# Designing an antibody Fv against a Janibacter RNA methyltransferase

The target, an RNA methyltransferase from Janibacter (residues unprefixed): MAYDEVLARRIRQLLADQPGTTERAMFGGLGFMVEGHLAVAAGSRGALMVRADETDGAHPLLAPMQMRGRTMSGWYETAAGAEIADDVLAELVEMALRRVATLPPKG

The starting Fv (heavy chain H:, light chain L:, each numbered sequentially): VH: QVQLVQSGAEVKKPGASVKVSCKASGYTFTTGYMNWMRQAPGQGLEWMGWIRLLNSRTTYADKFQGRVTFTLDTSISTAYMELSRLRSDDTAVYYCARAGLTLKDEDRVKWGQGTLVTVSS VL: DVVMTQSPLSLPVTLGQPASISCRSSQSLPESEGNLGLHWYLQKPGQSPQLLIYLVSERNWGVPDRFSGSGSGTDFTLKISRVEAEDVGVYYCMQRHGSGLTFGQGTKLEIK

Predicted starting complex, target first:
Amino acid sequence: MAYDEVLARRIRQLLADQPGTTERAMFGGLGFMVEGHLAVAAGSRGALMVRADETDGAHPLLAPMQMRGRTMSGWYETAAGAEIADDVLAELVEMALRRVATLPPKG
Amino acid sequence: QVQLVQSGAEVKKPGASVKVSCKASGYTFTTGYMNWMRQAPGQGLEWMGWIRLLNSRTTYADKFQGRVTFTLDTSISTAYMELSRLRSDDTAVYYCARAGLTLKDEDRVKWGQGTLVTVSS
Amino acid sequence: DVVMTQSPLSLPVTLGQPASISCRSSQSLPESEGNLGLHWYLQKPGQSPQLLIYLVSERNWGVPDRFSGSGSGTDFTLKISRVEAEDVGVYYCMQRHGSGLTFGQGTKLEIK
Repeated sequence: MAYDEVLARRIRQLLADQPGTTERAMFGGLGFMVEGHLAVAAGSRGALMVRADETDGAHPLLAPMQMRGRTMSGWYETAAGAEIADDVLAELVEMALRRVATLPPKG
Repeated sequence: QVQLVQSGAEVKKPGASVKVSCKASGYTFTTGYMNWMRQAPGQGLEWMGWIRLLNSRTTYADKFQGRVTFTLDTSISTAYMELSRLRSDDTAVYYCARAGLTLKDEDRVKWGQGTLVTVSS
Repeated sequence: DVVMTQSPLSLPVTLGQPASISCRSSQSLPESEGNLGLHWYLQKPGQSPQLLIYLVSERNWGVPDRFSGSGSGTDFTLKISRVEAEDVGVYYCMQRHGSGLTFGQGTKLEIK
């Protein structure tokens, strides 16, 4: 498995009643799609990837996501191995839902 | 602690419209969505659609497309369902139901008490 | 459109005996670990529906462990290991999918 299954189950439980939610395997993770947009992903060792606006992305547990030395605008991640309390995880997932809600549905 | 309280029963004639309200208390009207269902006398549950609380985006079940409108008044934490061009087979108990974004299962899904709408000549 | 078909529609059960309710979807639900969008509700006489099982097999808060859910693909099952008097009511499966959700027809459980 390339992702933290416990984290994925926790995200799945949060999103159980969210309309238009699907899952998609990704390199190094399991992505959660909301209305066709990637919102959050469960990585290895408890790493969470979060789509968020700049204000939400300033959250103390988040850092800008890097890919091949470039900052991925609009994407943030927790430190690998970080423990995320249930209420904090819900808060981080909510950030992603707020961000995705500003986008037109893709299907 | 979390409650959904619906407006009272209504009697309507064919061709009229009805607007049912669903007021939330015990939390802010910020995340999640409001579902609307109905249940005709002696029959099963039927989903009518939902409205996303954050942005008012709606999805209507095909059967009701063109006849139903969902709206929100977030200042009073209230959702509305309006069904137009009523027919006698629209006689039913109408329910609102909300799922929250939570890992505390006790708050996961709440249903209103139901609103009986009777359509008769 | 997804159609959910329940079986049986009427289920008389002797108190203390097991019960099983089947739910079949007209389309294969997306399979990933725990993300099938299939839920079970109970509507007791005179009450609003209440959630019993979500995501195929997860018990909601306060639901006794004599209730269990299982299934994959198009076939899902709710089991009650020992029926009690408080279990009387109509059971609905509900499948959440991309553009909406669909209830089964309901299964009325009664004590014989």

All structures and binding effects described here come from computation rather than experiment.

## 1. H:R108N

What happens when H:R108N shortens an arginine in CDR-H3? The edit is computed to be strongly unfavorable. The arginine hydrogen-bonds to the backbone of Q13, in a target helix, whereas the variant has no reliably modelled binding position. Arginine's reach and charge probably both matter here.

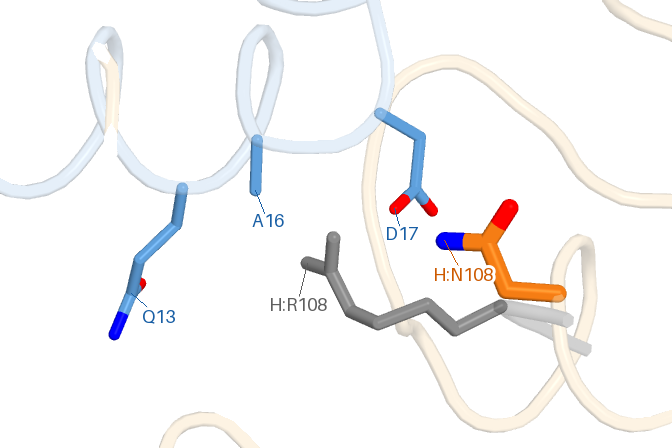
H:R108N near Q13, A16 and D17, with the old side chain gray, the new one orange and target residues blue. The close-ups each come from a single predicted structure, whose polar contacts are dashed; a bond that most other predictions lack is treated as absent in the text.

## 2. H:L54I

Does H:L54I, which moves a side-chain branch in CDR-H2, make a difference? It is computed to be favorable, and the variant becomes the parent sequence. Both residues rest against R98, so the contacts do not explain the gain, though isoleucine may fit more snugly.

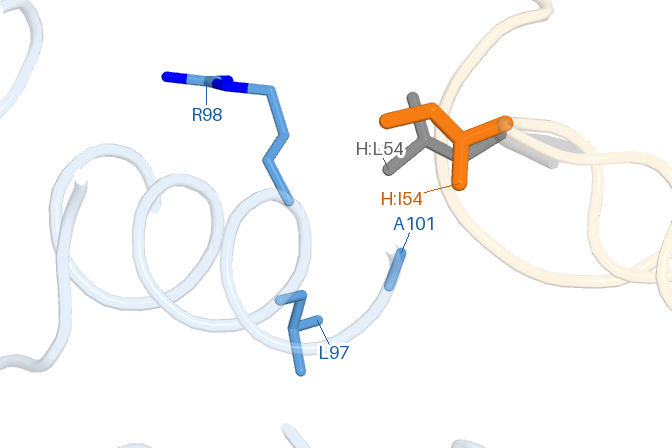
H:L54I beside L97, R98 and A101.

## 3. H:L103F and L:S99L

How do H:L103F in CDR-H3 and L:S99L in CDR-L3 fare together? The pair is computed to be favorable and joins the parent sequence. Phenylalanine keeps the contacts with R10, L14 and D86 and trades Q13 for L89. L:L99 lies against E35, where serine had no lasting partner. Added nonpolar packing may outweigh a lost salt bridge between L:E58 and R9, but neither edit can be credited alone.

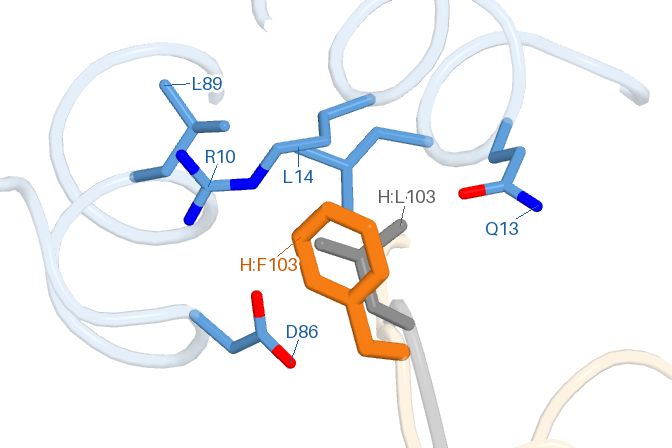
H:L103F among R10, Q13, L14, D86 and L89.

## 4. H:W50V, H:F103N and H:R108Y

What if H:W50V in CDR-H2 accompanies H:F103N and H:R108Y in CDR-H3? This combination is computed to be highly unfavorable, and no dependable complex emerges. It removes the tryptophan against P19, the phenylalanine against L14 and L89, and the arginine bonded to Q13. Any of these losses could be responsible.

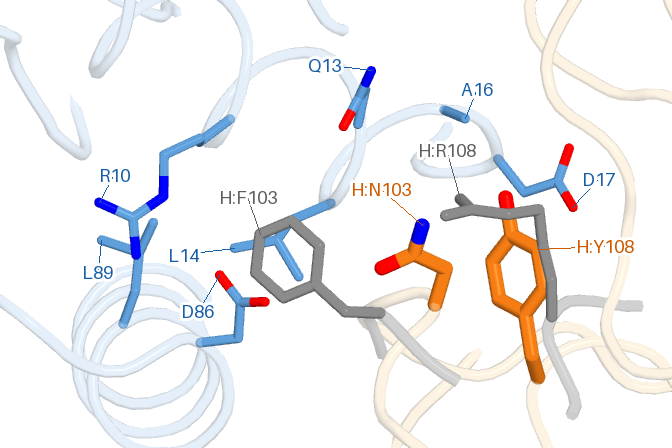
H:F103N and H:R108Y near R10, Q13, L14, D17, D86 and L89.

## 5. H:N55Y and H:R57S

How does CDR-H2 respond to H:N55Y with H:R57S? The result is computed to be strongly unfavorable. Tyrosine lies against A101 and T102 in place of asparagine's hydrogen bond to the A101 backbone. Serine gives up arginine's salt bridge with E35 and its contact with P105, plausibly the greater cost.

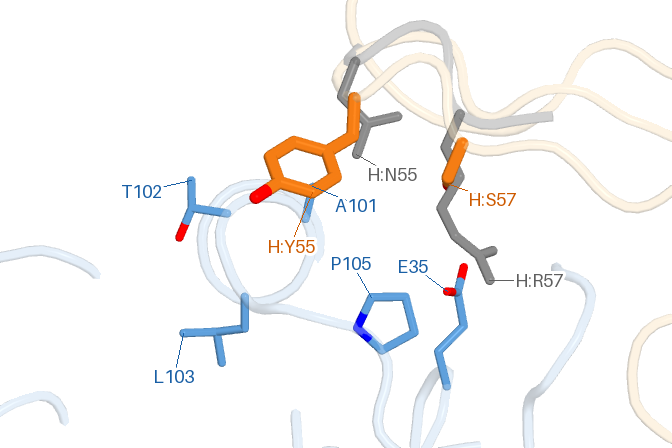
H:N55Y and H:R57S with E35, A101, T102 and P105.

## 6. H:R108Q

Can glutamine, which is longer than asparagine, serve in CDR-H3 through H:R108Q? This too is computed to be very unfavorable. Without the arginine that bonds to the Q13 backbone, the Fv again cannot be placed reliably. A neutral hydrogen-bond donor seems insufficient.

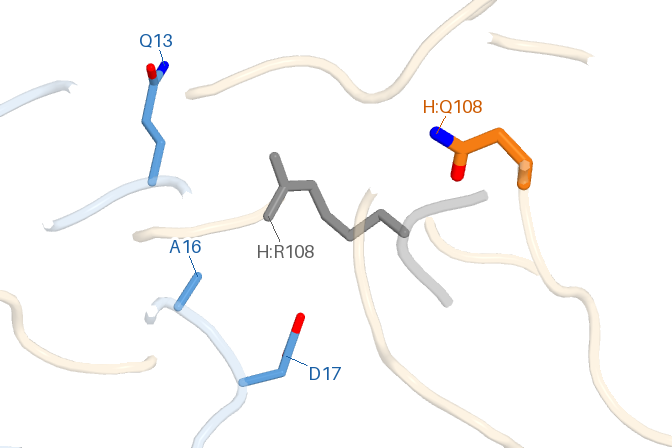
H:R108Q near Q13, A16 and D17, with the variant laid onto the parent's pose.

## 7. H:G32L and L:E58D

What comes of pairing H:G32L in CDR-H1 with L:E58D in CDR-L2? The effect is computed to be roughly neutral, so the parent sequence stays. Glycine grazes Q18, and leucine only grazes Q18 and L97. Aspartate forms a salt bridge with R9, where glutamate merely brushed Q13. Elsewhere, packing is gained at R98 and R12 but lost between H:Y33 and Q18, so the changes may offset one another.

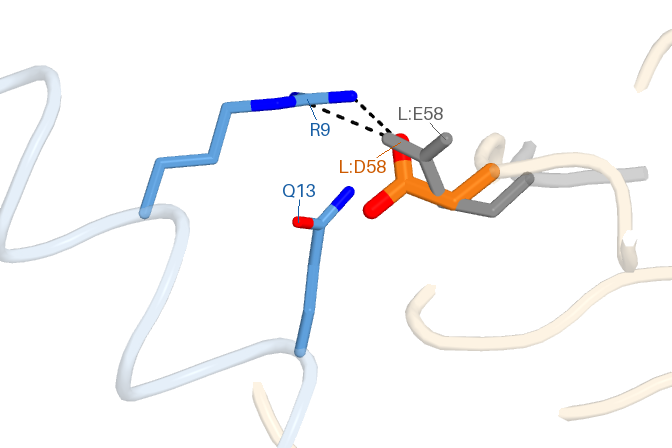
L:E58D beside R9 and Q13.

## 8. L:N60D

Does adding a negative charge to CDR-L2 with L:N60D matter? It is computed to be sharply unfavorable, although neither residue holds a contact with the target. H:T31 loses its packing with E94, H:I54 leaves R98 and H:Y33 switches its hydrogen bond from E35 to Q18, while H:T102 gains L14 and V93. The effect appears indirect, and its cause is unclear.

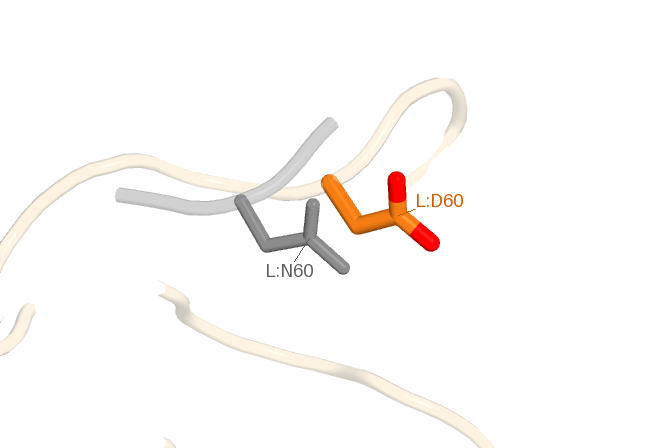
L:N60D, with no target residue close enough to draw.

## 9. H:A99Y

What does a large ring do in CDR-H3, as in H:A99Y? The edit is computed to be unfavorable. Tyrosine sits against D17 as alanine does, while Q18 loses its contact with H:L101 and gains a hydrogen bond with H:Y33. The extra bulk finds no new partner and may disturb its neighbors.

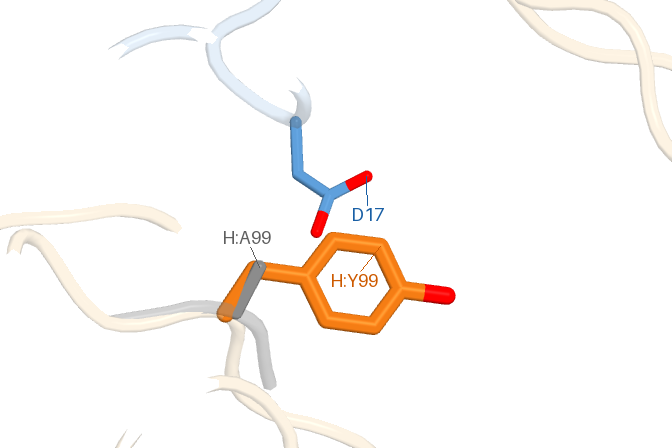
H:A99Y next to D17.

## 10. H:R52Y

How does trading charge for a ring in CDR-H2, with H:R52Y, turn out? The trade is computed to be about neutral and is not kept. Tyrosine retains the contact with A101 but loses the salt bridge to E35. New contacts elsewhere with E94, Q18 and P19 may compensate, and H:R57 is still available to pair with E35.

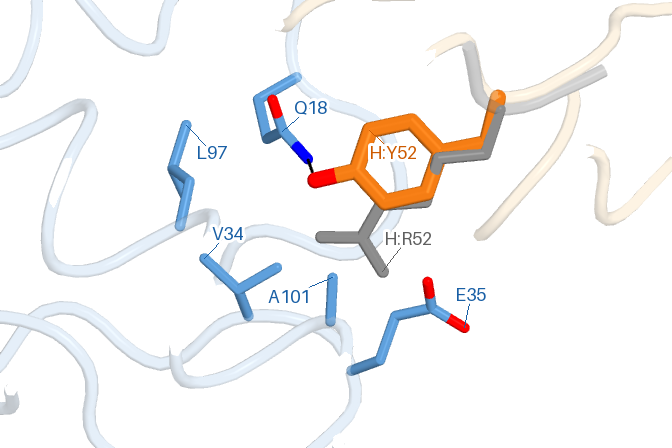
H:R52Y among Q18, V34, E35, L97 and A101.

## 11. H:T31N, L:S32M and L:E33H

What follows from H:T31N in CDR-H1 plus L:S32M and L:E33H in CDR-L1? Together they are computed to be strongly unfavorable. Threonine's packing against E94 and serine's backbone hydrogen bond with E23 both fade to glancing contacts, and histidine, like the glutamate before it, only skims the target. H:F103 also loses R10 and L14, suggesting that the damage spreads beyond the edited loops.

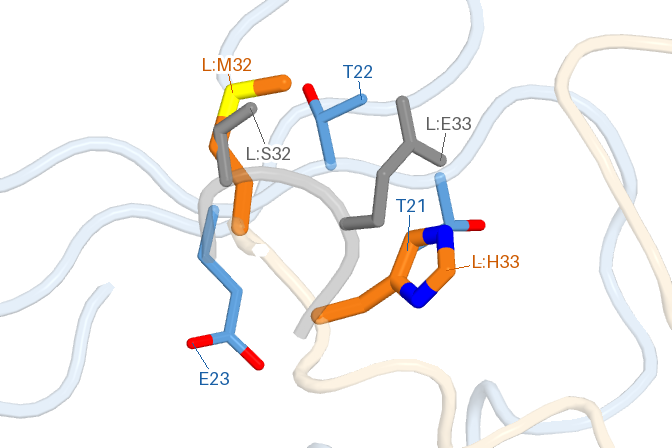
L:S32M and L:E33H near T21, T22 and E23.

## 12. H:N55D, H:L101P and L:L99S

Where do H:N55D in CDR-H2, H:L101P in CDR-H3 and the CDR-L3 reversion L:L99S lead? The variant is computed to be highly unfavorable, with no trustworthy pose. In the parent sequence, H:N55 bonds to the A101 backbone, L:L99 meets E35, and H:L101 nestles among L14, Q18, V93, E94 and L97. Proline would fill that largely nonpolar site poorly and constrain the loop, making it a likely culprit, though it is not tested alone.

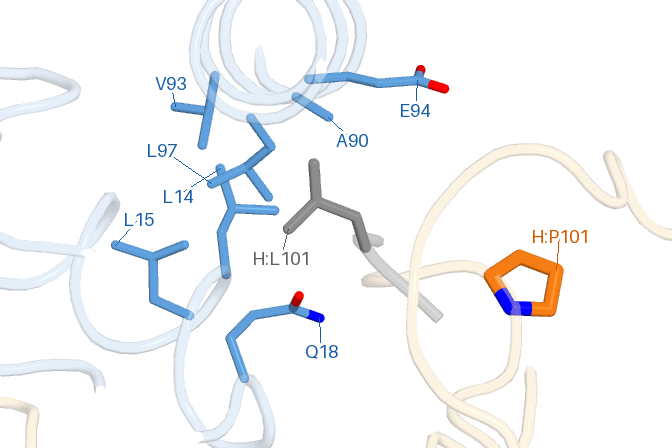
H:L101P near L14, Q18, V93, E94 and L97, with the variant laid onto the parent's pose.

## 13. H:R57Y and H:A99K

What if H:R57Y takes a positive charge from CDR-H2 while H:A99K adds one to CDR-H3? The exchange is computed to be very unfavorable. Tyrosine lies against P104 and P105 but cannot replace the E35 salt bridge. Lysine hardly reaches D17, alanine's packing partner, despite their opposite charges. The Fv shifts and sheds contacts with E94, Q18 and L14, which could reflect either edit.

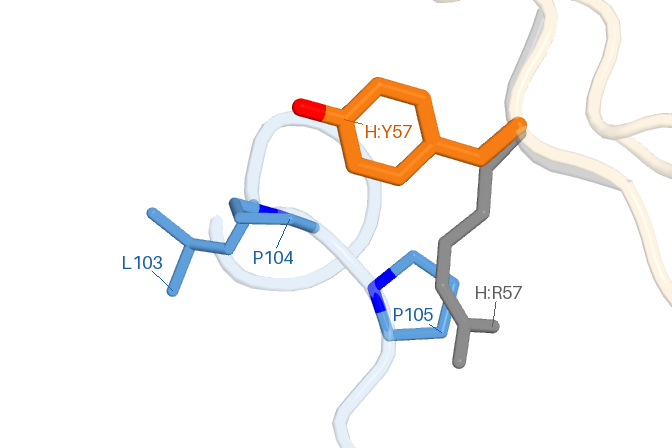
H:R57Y beside L103, P104 and P105, with the parent laid onto the new pose.

## 14. L:L99K

Would a lysine near the acidic E35 help, through L:L99K in CDR-L3? The edit is computed to be strongly unfavorable. Leucine rests against E35, but lysine finds no stable partner. Contacts with Q13 and Q18 are also lost, although L:Y54 gains A16. This position seems to need nonpolar packing more than a complementary charge.

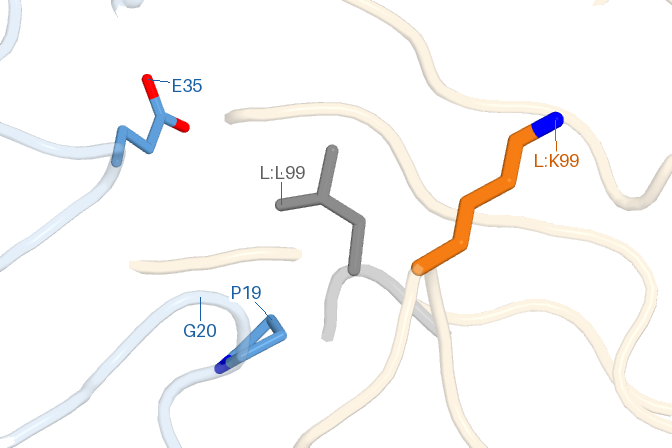
L:L99K near P19, G20 and E35.

## 15. H:N55D, H:S56G and L:N35Y

How do H:N55D and H:S56G in CDR-H2 combine with L:N35Y in CDR-L1? They are computed to be favorable, and all enter the parent sequence. Their own contacts do not explain why: aspartate loses the hydrogen bond to A101, tyrosine loses asparagine's contact with R12, and neither serine nor glycine engages the target.

Elsewhere, hydrogen bonds form from H:T30 to E94 and from H:R52 to the A101 backbone, and H:Y33 switches from E35 to Q18, while some packing at P105 and Q18 disappears. The loops may settle differently, but no single edit can take the credit.

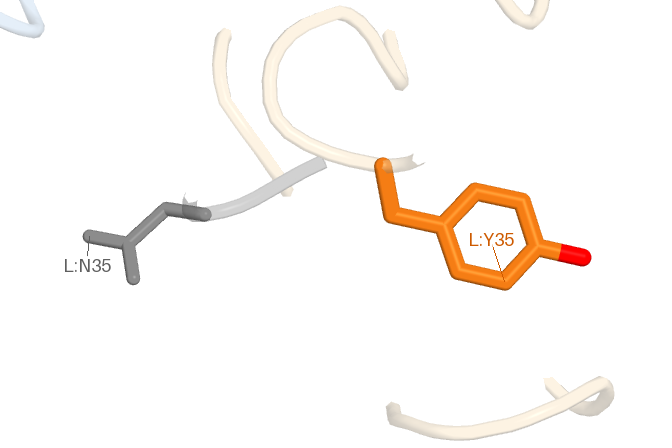
L:N35Y, with the parent laid onto the new pose and no target residue close enough to draw.

## 16. L:G37E and L:E58Q

What results when L:G37E adds an acid to CDR-L1 and L:E58Q removes one from CDR-L2? The pair is computed to be highly unfavorable. The new glutamate brushes Q18 and T21, where glycine had no regular contact, and glutamine loses faint contacts with R9 and Q13. Both L:R96 and L:L99 come away from P19, perhaps because replacing glycine crowds that region.

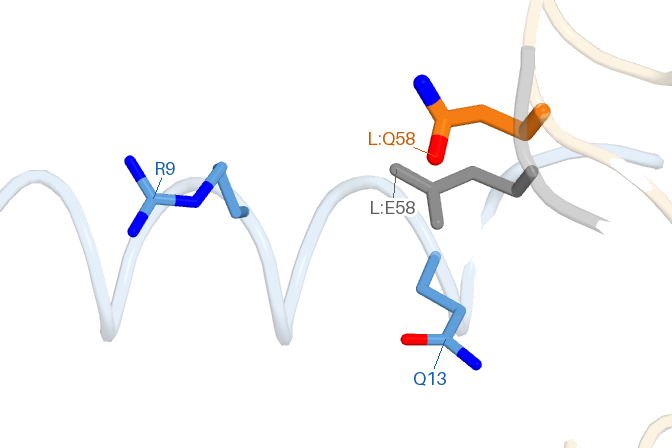
L:E58Q near R9 and Q13.

## What this target wants from a binder

The best design is variant 15, which carries H:L54I, H:N55D, H:S56G, H:L103F, L:N35Y and L:S99L. It is computed to be far more favorable than the start.

Its sequence: VH: QVQLVQSGAEVKKPGASVKVSCKASGYTFTTGYMNWMRQAPGQGLEWMGWIRLIDGRTTYADKFQGRVTFTLDTSISTAYMELSRLRSDDTAVYYCARAGLTFKDEDRVKWGQGTLVTVSS VL: DVVMTQSPLSLPVTLGQPASISCRSSQSLPESEGYLGLHWYLQKPGQSPQLLIYLVSERNWGVPDRFSGSGSGTDFTLKISRVEAEDVGVYYCMQRHGLGLTFGQGTKLEIK

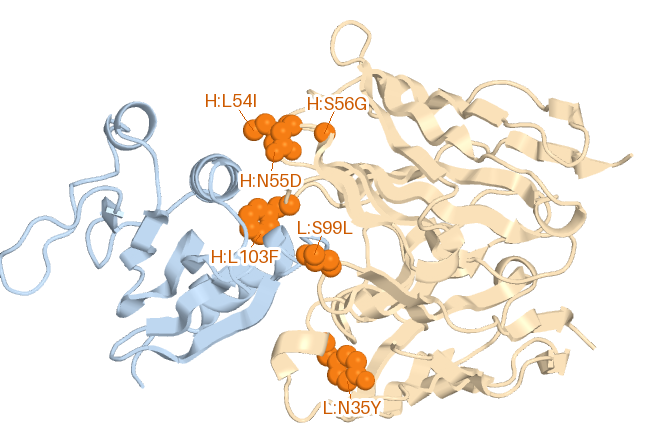
The final complex, with the target pale blue, the binder pale orange and side chains that differ from the start as orange spheres.

Along the target's helices, the predictions favor hydrophobic side chains: H:L101 against L14, V93 and L97, H:F103 against L14 and L89, and H:I54 against R98. They also favor arginine at H:R108, for the Q13 backbone, and probably at H:R57, for E35. The salt bridge from H:R52 appears more dispensable.

Around the loop from A16 to G20, the favored design keeps H:A99 small, sets H:Y33, H:W50 and L:L99 against P19, and hydrogen-bonds to D17 through L:H39 and L:R96. Over at E94, H:T30 and H:T31 supply small hydrogen-bonding side chains.

The predictions argue against replacing H:R108, enlarging H:A99, introducing L:N60D or putting lysine at L:L99 simply because an acid lies nearby. Proline at H:L101 is also suspect, though that evidence comes only from combined edits.